# Antibody mutations at the surface of an acyl carrier protein

The target is an acyl carrier protein from an uncultured Draconibacterium species, or possibly one domain of it. The binding site is largely helical, with adjoining loops, and mixes hydrophobic, polar and charged side chains.

Target sequence: MTTTEQTQKIRDFLINHIGSDKFSDKEDLFKQGLVNSLFAMELVNFIETEFGFEISNEDLKLDNFRSVDALNTLVLKNKN

Starting antibody Fv: VH: QVQLVESGPGLVQPSQSLSITCTVSGFSLTSSYIHWVRQSPGKGLEWLGVILSDGGTYYNAAFISRLSITKDNSKSQVFFKMNSLQPNDTAVYYCDRGTNSYKDEEYWGQGTLVTVSA VL: DVLMTQSPLSLPVSLGDQASISCRSSQTLDDSYGDAFLEWYLQKPGQSPKLLIYKVSDRDYGVPDRFSGSGSGTDFTLKISRVEAEDLGVYYCFQLGLFSLTFGGGTKLEIK

In silico complex, binder last:
């Protein structure tokens, strides 16, 4: 899976839940109030299912879920 | 109009299991999160767990060994089951449509009283 | 496993008084960006709880500006600048961490 394909899957999930594509890849979704920490729980399920790995306890922190860029970094860290 | 209604047994014997059904209307379980919270006179509010839009579940660590939350999206029902009840589990049990965004409104059921015989 | 301790348990006031309610956590709620997900709820008699404050200090829609939240780390405060009759009830702090959600024990705001 290419990085472009990875990024687009992440953006599509976020767009579907937020209802808009009007956010940048670096935008902090939690600070903007577009999502809350409950949504981060659903992001964990999405990432693990879509990209086929289990997120470690050390990586289960909101910092890793704040933006498209943060989510990309999390996935790349765990790519086999 | 958004509505959640809890239906439970009222009275439970010690060591028995509790089953509560939350029936929802006015929204879809495929696009919402349902939390379970209880309230007792001595302890106030306790968060018990959540079932997410995709069916994923997360539980309060103190309850995880005896709690199960499931749902049937087509029936608009969420099922709460807790095993091994004791008298200190006596409480009003709520289901609550939580939000994934602070732009969305939160809705609570009216609650159902569950009494565990002393 | 994050414990939330509120004080006082009961806060008797006269209408028009300022009220201050404390919430303490057993570990820091701050993330590496200095943000914390801490909420305040009010449960009025005979009603379900309602969100007042989120992210420590942000008022929910329609919440009057006499309510203010503050704090960081392990210490958080809700202040009511002038208590009105509709403010009476039980206040709960609630921490909303990733897979760790915990209510405080509650503070009953009541008339002297």
């Amino acid at each position: 899976m290419t990085t472009t394909e990875q990024t687009q899957k992440i953006r599509d999930f976020l767009i579907n839940h937020i209802g808009s594509d009007k956010f940048s890849d670096k935008e902090d979704l939690f600070k903007q109030g577009l999502v809350n920490s409950l949504f981060a729980m659903e992001l964990v399920n999405f990432i693990e299912t879509e990209f086929g790995f289990e997120i470690s306890n050390e990586d289960l922190k909101l910092d890793n879920f704040r933006s498209v860029d943060a989510l990309n970094t999390l996935v790349l860290k765990n790519k086999n | 109009q958004v509505q959640l209604v809890e239906s439970g047994p009222g009275l439970v014997q010690p060591s028995q299991s509790l089953s509560i059904t939350c029936t929802v209307s006015g929204f879809s379980l495929t696009s919402s999160y349902i939390h379970w919270v209880r309230q007792s006179p001595g302890k106030g509010l306790e968060w018990l767990g959540v079932i997410l839009s995709d069916g994923g579940t997360y539980y309060n660590a103190a309850f995880i060994s005896r709690l199960s939350i499931t749902k049937d999206n087509s029936k608009s029902q969420v099922f709460f089951k807790m095993n091994s009840l004791q008298p200190n589990d006596t409480a009003v049990y709520y289901c609550d449509r939580g939000t994934n965004s602070y732009k969305d409104e939160e809705y609570w059921g009216q609650g159902t009283l569950v009494t565990v015989s002393a | 496993d994050v414990l939330m301790t509120q004080s006082p348990l009961s806060l008797p006031v006269s209408l028009g008084d300022q009220a201050s309610i404390s919430c303490r956590s057993s570990q820091t709620l701050d993330d590496s960006y200095g943000d914390a997900f801490l909420e305040w709820y009010l449960q009025k008699p005979g009603q379900s709880p309602k969100l007042l404050i989120y992210k420590v200090s942000d008022r929910d829609y329609g919440v009057p500006d006499r309510f203010s939240g503050s704090g960081s780390g392990t210490d958080f405060t809700l202040k009511i600048s002038r208590v009105e009759a509709e403010d009476l009830g039980v206040y709960y702090c609630f921490q909303l961490g990733l897979f760790s959600l915990t209510f405080g024990g509650g503070t009953k705001l009541e008339i002297k």

Binder residues are labelled HC (heavy chain) or LC (light chain) and numbered sequentially along each chain; residues without a label belong to the target. Every structure and binding effect described here is computed, not measured.

In the starting model, the first two HC loops meet L38, F39, M41, E42 and N45, while CDR-H3 runs beside G33, L34 and N36. CDR-L1 faces F30, L62, D63 and R66, and CDR-L3 reaches S37, L38, A40, M41, L60 and K61.

## 1. HC V50→W and HC N100→Y

Our model estimates that HC V50→W with HC N100→Y diminishes binding. The tryptophan reaches L38 and M41, where valine made no lasting contact. The tyrosine keeps the backbone hydrogen bond to N36 and the contact with F39, adding H17 and a bond to E42. However, HC Y33 loses E42 and HC H35 loses L38, so the larger residues may displace existing interactions.

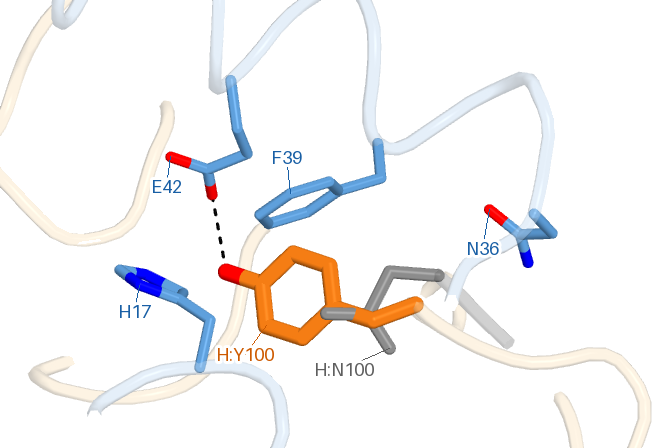
HC N100→Y beside H17, N36, F39 and E42, with the old side chain gray, the new one orange and target residues blue. The close-ups each come from a single predicted structure, whose polar contacts are dashed; a bond that most other predictions lack is treated as absent in the text.

## 2. HC N100→S

When HC N100→S is introduced, predicted binding is essentially unchanged. Serine preserves the N36 backbone bond and the F39 contact, and gains a hydrogen bond to H17, while HC S101 loses its bond to L34. A small polar residue appears sufficient here, but the starting design is retained.

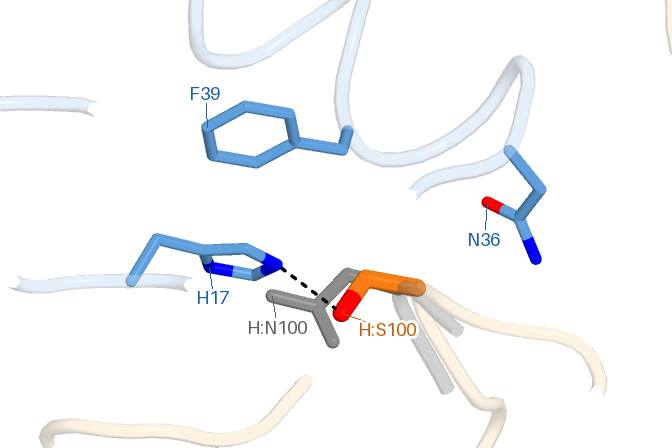
HC N100→S with H17, N36 and F39.

## 3. HC D54→G, HC T99→D and HC N100→E

The binder with HC D54→G, HC T99→D and HC N100→E is expected to bind far less avidly than the best design so far. Glycine removes a like charge near E42 but forfeits the hydrogen bond to N45. Both new acids still bond to N36 through the backbone, though HC E100 loses F39. Acyl carrier proteins are typically acidic, so added negative charge may be unfavorable, but the mutations cannot be separated.

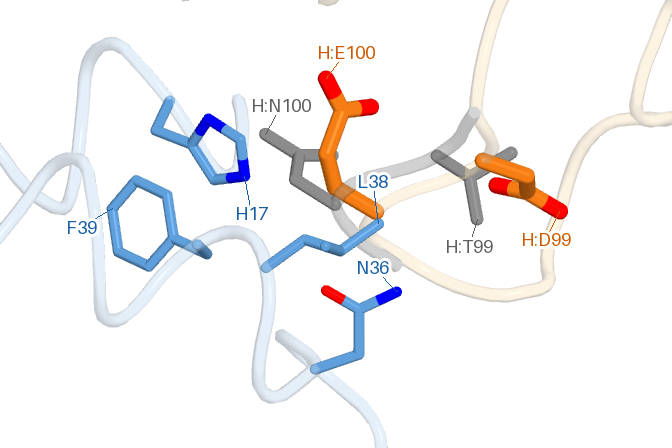
HC T99→D and HC N100→E with H17, N36, L38 and F39.

## 4. LC F37→I

Swapped into the best design so far, LC F37→I impairs predicted binding. Phenylalanine lies against F30 and L62; isoleucine keeps L62 and touches S37, but no longer reaches F30. Hydrophobicity alone therefore seems insufficient, and the reach and flat face of the ring probably matter.

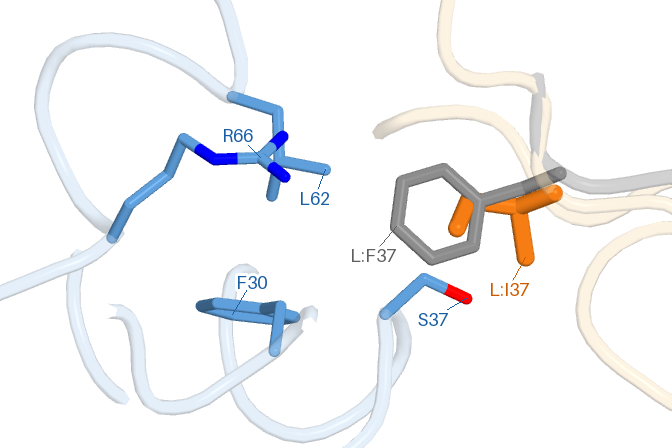
LC F37→I with F30, S37, L62 and R66.

## 5. HC N100→F and LC F37→Y

With HC N100→F and LC F37→Y present, the binder's hold is predicted to loosen. HC F100 retains N36 and F39 and adds H17. LC Y37 retains F30 and L62, touches S37 and hydrogen-bonds to R66. These gains do not explain the decline, which could arise at either position.

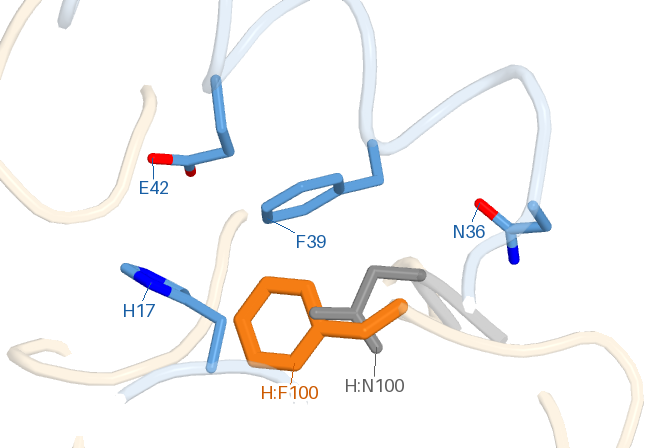
HC N100→F with H17, N36, F39 and E42.

## 6. LC S32→E and LC L96→Q

The model estimates that LC S32→E with LC L96→Q reduces binding. Glutamine keeps the contact with L38 and the backbone bond to S37, to which it adds a side-chain bond. Glutamate replaces the serine's hydrogen bond to D63 with a backbone one and sets a negative charge beside that aspartate. Repulsion is a plausible, though unisolated, cause.

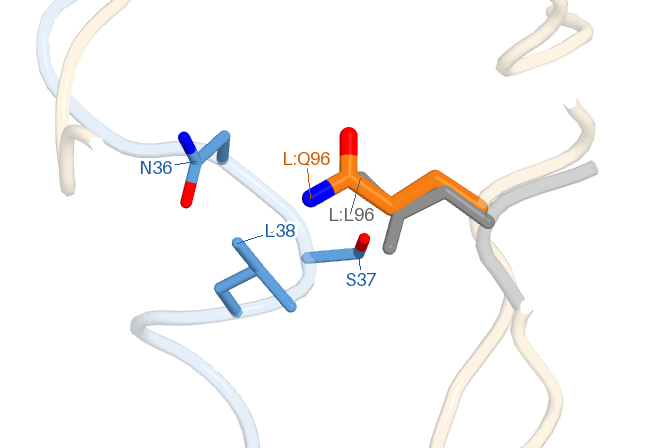
LC L96→Q with N36, S37 and L38.

## 7. HC Y33→T and HC T99→K

When HC Y33→T and HC T99→K are introduced together, computed binding stays about level, and neither is kept. Threonine still hydrogen-bonds to E42 but gives up the ring's packing against L38, F39 and E42. Lysine preserves the backbone bond to N36. New bonds from HC S53 to E42, or the added positive charge, may offset the lost packing.

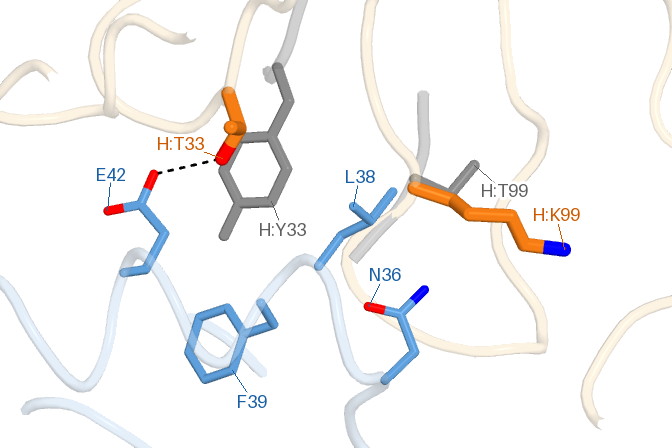
HC Y33→T and HC T99→K with N36, L38, F39 and E42.

## 8. LC G97→Y

The binder with LC G97→Y should, by prediction, bind less avidly. Glycine only grazes M41, and tyrosine finds no stable partner. On either side, LC L96 loses its backbone bond to S37 and LC L98 loses A40. This suggests that a bulky residue distorts a loop suited to glycine's flexibility.

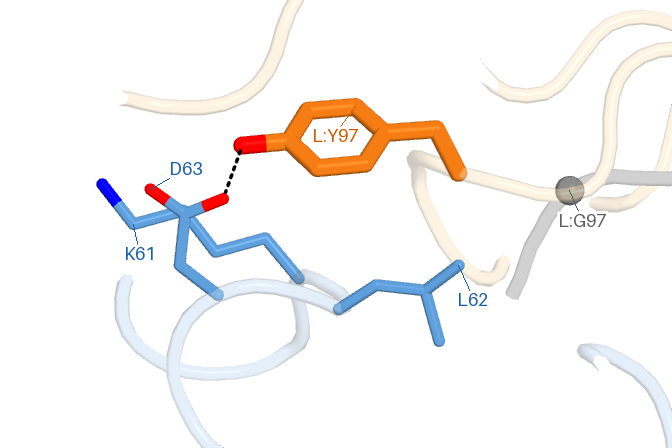
LC G97→Y with K61, L62 and D63.

## 9. HC N100→Y, LC Y33→R and LC L101→V

Swapped in together, HC N100→Y, LC Y33→R and LC L101→V severely impair predicted binding. The model cannot place this mutant reliably, so its contacts are unknown. The original residues met N36 and F39, D63 and R66, and L38, respectively. Arginine could repel R66 and valine could fall short of L38, but both explanations are conjecture.

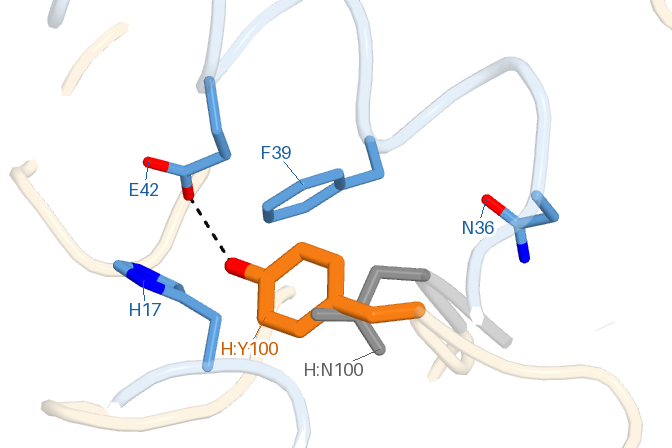
HC N100→Y with H17, N36, F39 and E42.

## 10. HC L52→F, HC T99→P and LC D35→L

Given HC L52→F, HC T99→P and LC D35→L, the binder's hold is expected to tighten. Phenylalanine covers M41 and E42, as leucine did. Proline gives up the backbone bond to N36 but may stiffen CDR-H3. LC L35 sits only lightly against F30 and R66, shedding both the R66 salt bridge and a like charge near D28. Meanwhile, LC F99 gains A40, K61 and L62, suggesting closer hydrophobic seating. All three mutations are carried forward in the new best design so far.

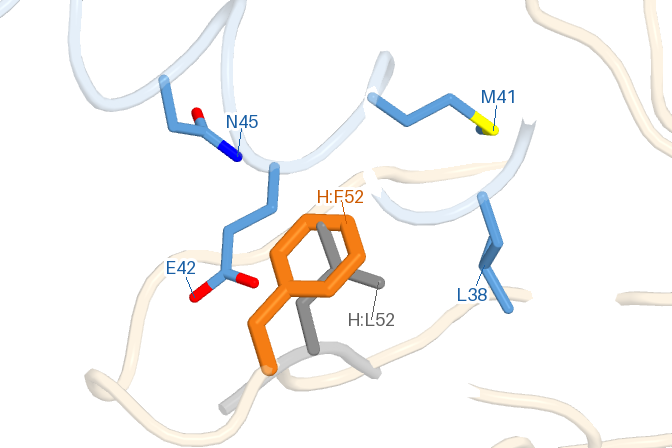
HC L52→F with L38, M41, E42 and N45.

## 11. HC F52→L, HC D54→L and LC F37→Y

Our model estimates that HC F52→L, HC D54→L and LC F37→Y together diminish binding. HC L52 still meets M41 and E42, and HC L54 exchanges a like charge near E42 for contacts that include F13 and F46. However, LC Y37 keeps S37 while losing N36 and L62, and LC F99 loses A40, V44 and K61. Poorer LC packing may outweigh the HC gains.

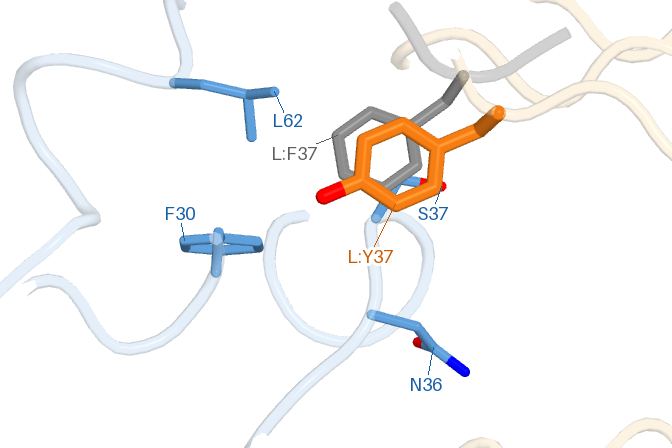
LC F37→Y with F30, N36, S37 and L62.

## 12. HC H35→Y, HC Y58→F and LC L96→F

When HC H35→Y, HC Y58→F and LC L96→F are introduced, predicted binding is greatly weakened. HC F58 keeps M41 but loses V44. HC Y35 and LC F96 both press against L38, while the backbone bond from LC position 96 to S37 disappears and LC L101 loses L38. The larger rings may overcrowd the space around this target leucine.

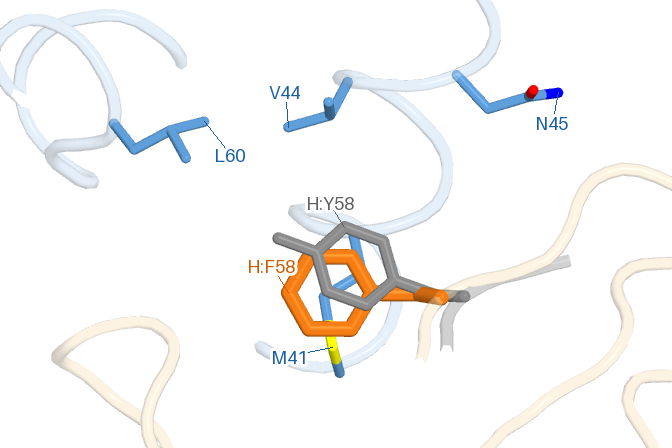
HC Y58→F with M41, V44, N45 and L60.

## 13. HC F52→L

The binder with HC F52→L alone is expected to bind less avidly than the best design so far. Either residue contacts M41 and E42, but with leucine, LC F99 loses A40, K61 and L62, the contacts it gained in mutant 10. This reversion supports a contribution from HC F52 in that mutant, perhaps through how the whole Fv sits on the target.

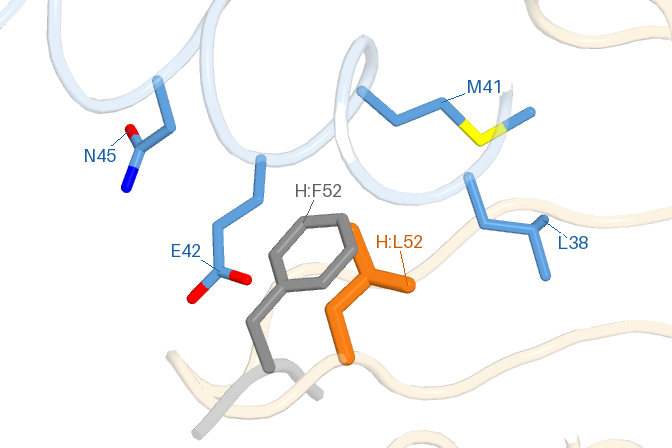
HC F52→L with L38, M41, E42 and N45.

## 14. HC Y33→N

Swapped into the best design so far, HC Y33→N lowers computed binding. Asparagine maintains the hydrogen bond to E42 but loses the packing against H17, L38 and E42. The binder shifts, separating HC H35 from L38 and HC Y58 from M41. The ring probably helps seat this region, although mutant 7 tolerated threonine alongside another mutation in the earlier background.

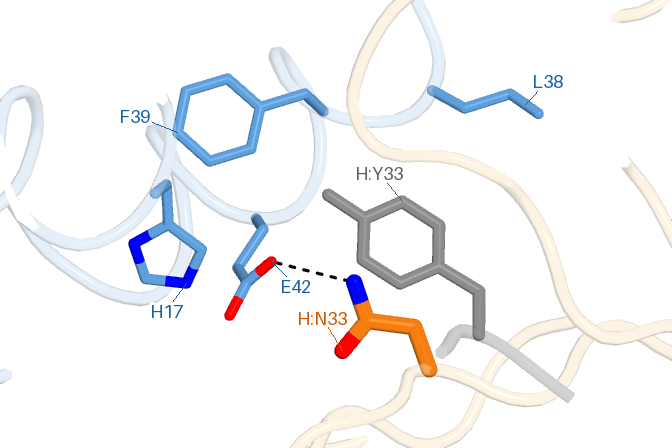
HC Y33→N with H17, L38, F39 and E42.

## 15. HC Y102→D and LC L96→T

With HC Y102→D and LC L96→T present, the modelled hold tightens. Aspartate lies against G33, whereas tyrosine touched H17. Threonine keeps the backbone bond to S37, adds a side-chain bond and contacts L38. Glutamine made similar bonds in mutant 6, so compactness or the accompanying mutation may make the difference. Neither mutation is isolated, and both are carried forward.

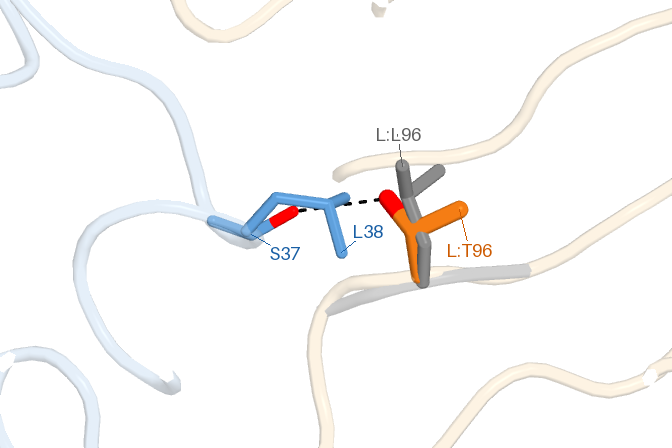
LC L96→T with S37 and L38.

## 16. LC S32→Y and LC F37→D

The model estimates that LC S32→Y with LC F37→D weakens binding. Tyrosine retains the hydrogen bond to D63 and adds packing against D63 and R66. Aspartate bonds to S37 but abandons the ring's contacts with F30, N36 and L62. Placing a charge at this hydrophobic patch is the likelier cost, consistent with the sensitivity seen in mutant 4.

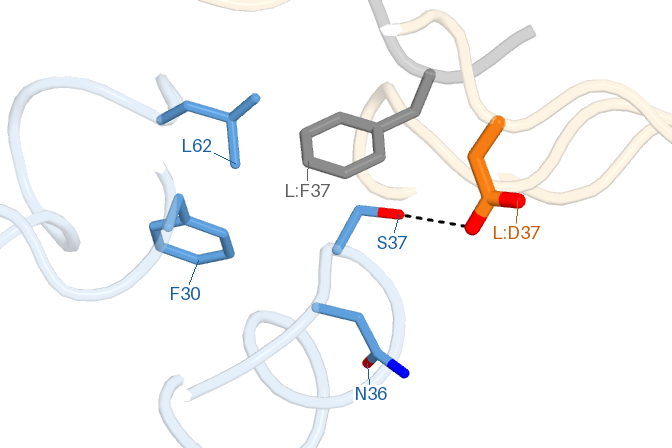
LC F37→D with F30, N36, S37 and L62.

## 17. HC D102→T and LC Y33→H

When HC D102→T and LC Y33→H are introduced, predicted binding is essentially unchanged, and neither is adopted. Histidine rests against R66 as tyrosine did. Threonine leaves G33 and only brushes N36, while the backbone bond to N36 passes from HC P99 to HC N100. Both positions seem to allow some variation, unless their effects cancel.

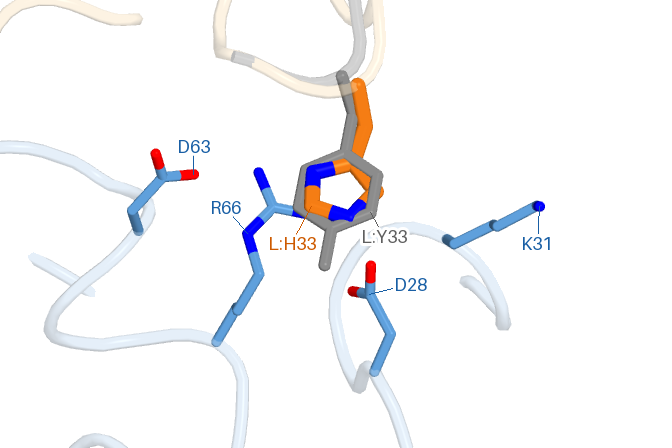
LC Y33→H with D28, K31, D63 and R66.

## 18. HC F52→Q

The binder with HC F52→Q is predicted to bind more avidly than the best design so far, and the mutation is kept. Glutamine preserves the packing against M41 and E42 and adds hydrogen bonds to the backbone of L38 and E42. Its methylene groups can lie along the helix while its amide satisfies polar atoms, which neither leucine nor phenylalanine can do. This probably explains the gain, together with a new bond from HC Y58 to the M41 backbone.

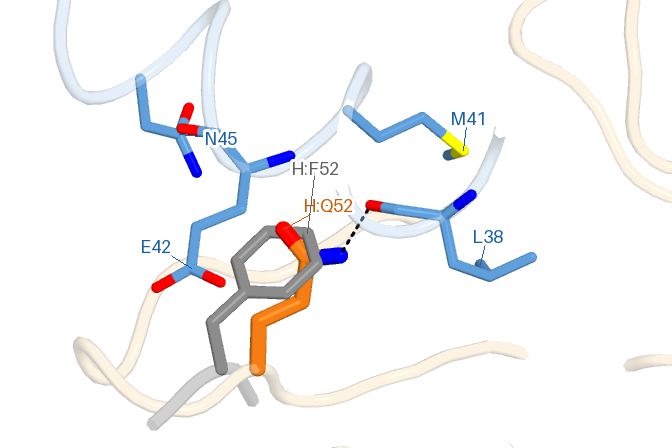
HC F52→Q with L38, M41, E42 and N45.

## The final design and what the target favors

The best design overall is mutant 18, which carries HC L52→Q, HC T99→P, HC Y102→D, LC D35→L and LC L96→T. Its predicted binding is far better than that of the starting design, and its interface is modelled with confidence.

Final sequence: VH: QVQLVESGPGLVQPSQSLSITCTVSGFSLTSSYIHWVRQSPGKGLEWLGVIQSDGGTYYNAAFISRLSITKDNSKSQVFFKMNSLQPNDTAVYYCDRGPNSDKDEEYWGQGTLVTVSA VL: DVLMTQSPLSLPVSLGDQASISCRSSQTLDDSYGLAFLEWYLQKPGQSPKLLIYKVSDRDYGVPDRFSGSGSGTDFTLKISRVEAEDLGVYYCFQTGLFSLTFGGGTKLEIK

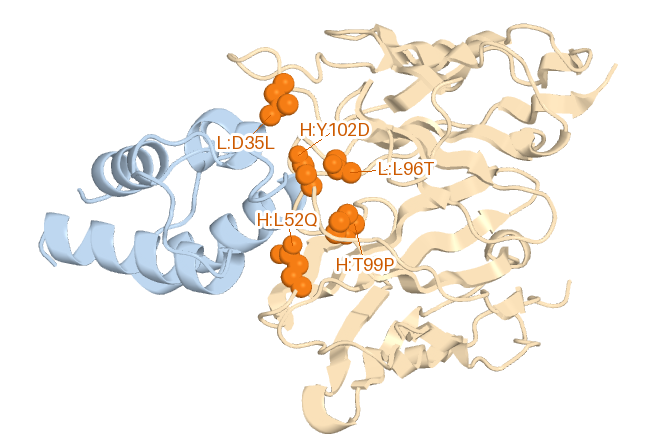
The whole final complex, with the target pale blue, the binder pale orange and the side chains that differ from the start as orange spheres.

The predictions favor a binder that combines packing with hydrogen bonds along the helix bearing L38, M41 and E42. The clearest preference is at HC position 52, where glutamine surpasses phenylalanine, which surpasses leucine. HC Y33 supplies a ring and a bond to E42, HC Y58 covers M41, and HC H35, LC T96 and LC L101 surround L38. Compact threonine at LC position 96 also bonds to S37, although its benefit, like that of HC P99, HC D102 and LC L35, is seen only in combination.

On the neighbouring hydrophobic surface, the models favor phenylalanine at LC position 37, against F30 and L62, while LC F99 spans the patch from M41 to F65. CDR-H3 binds N36 and G33 mainly through its backbone, and a small polar residue suffices at HC position 100. At the charged edge, LC S32 bonds to D63 and LC D31 pairs with R66.

The predictions disfavor replacing LC F37, putting asparagine in place of HC Y33, and adding bulk at LC G97. With less certainty, since these mutations come in groups, they also disfavor larger rings around L38, aromatic or acidic residues at HC position 100, and further negative charge beside D63.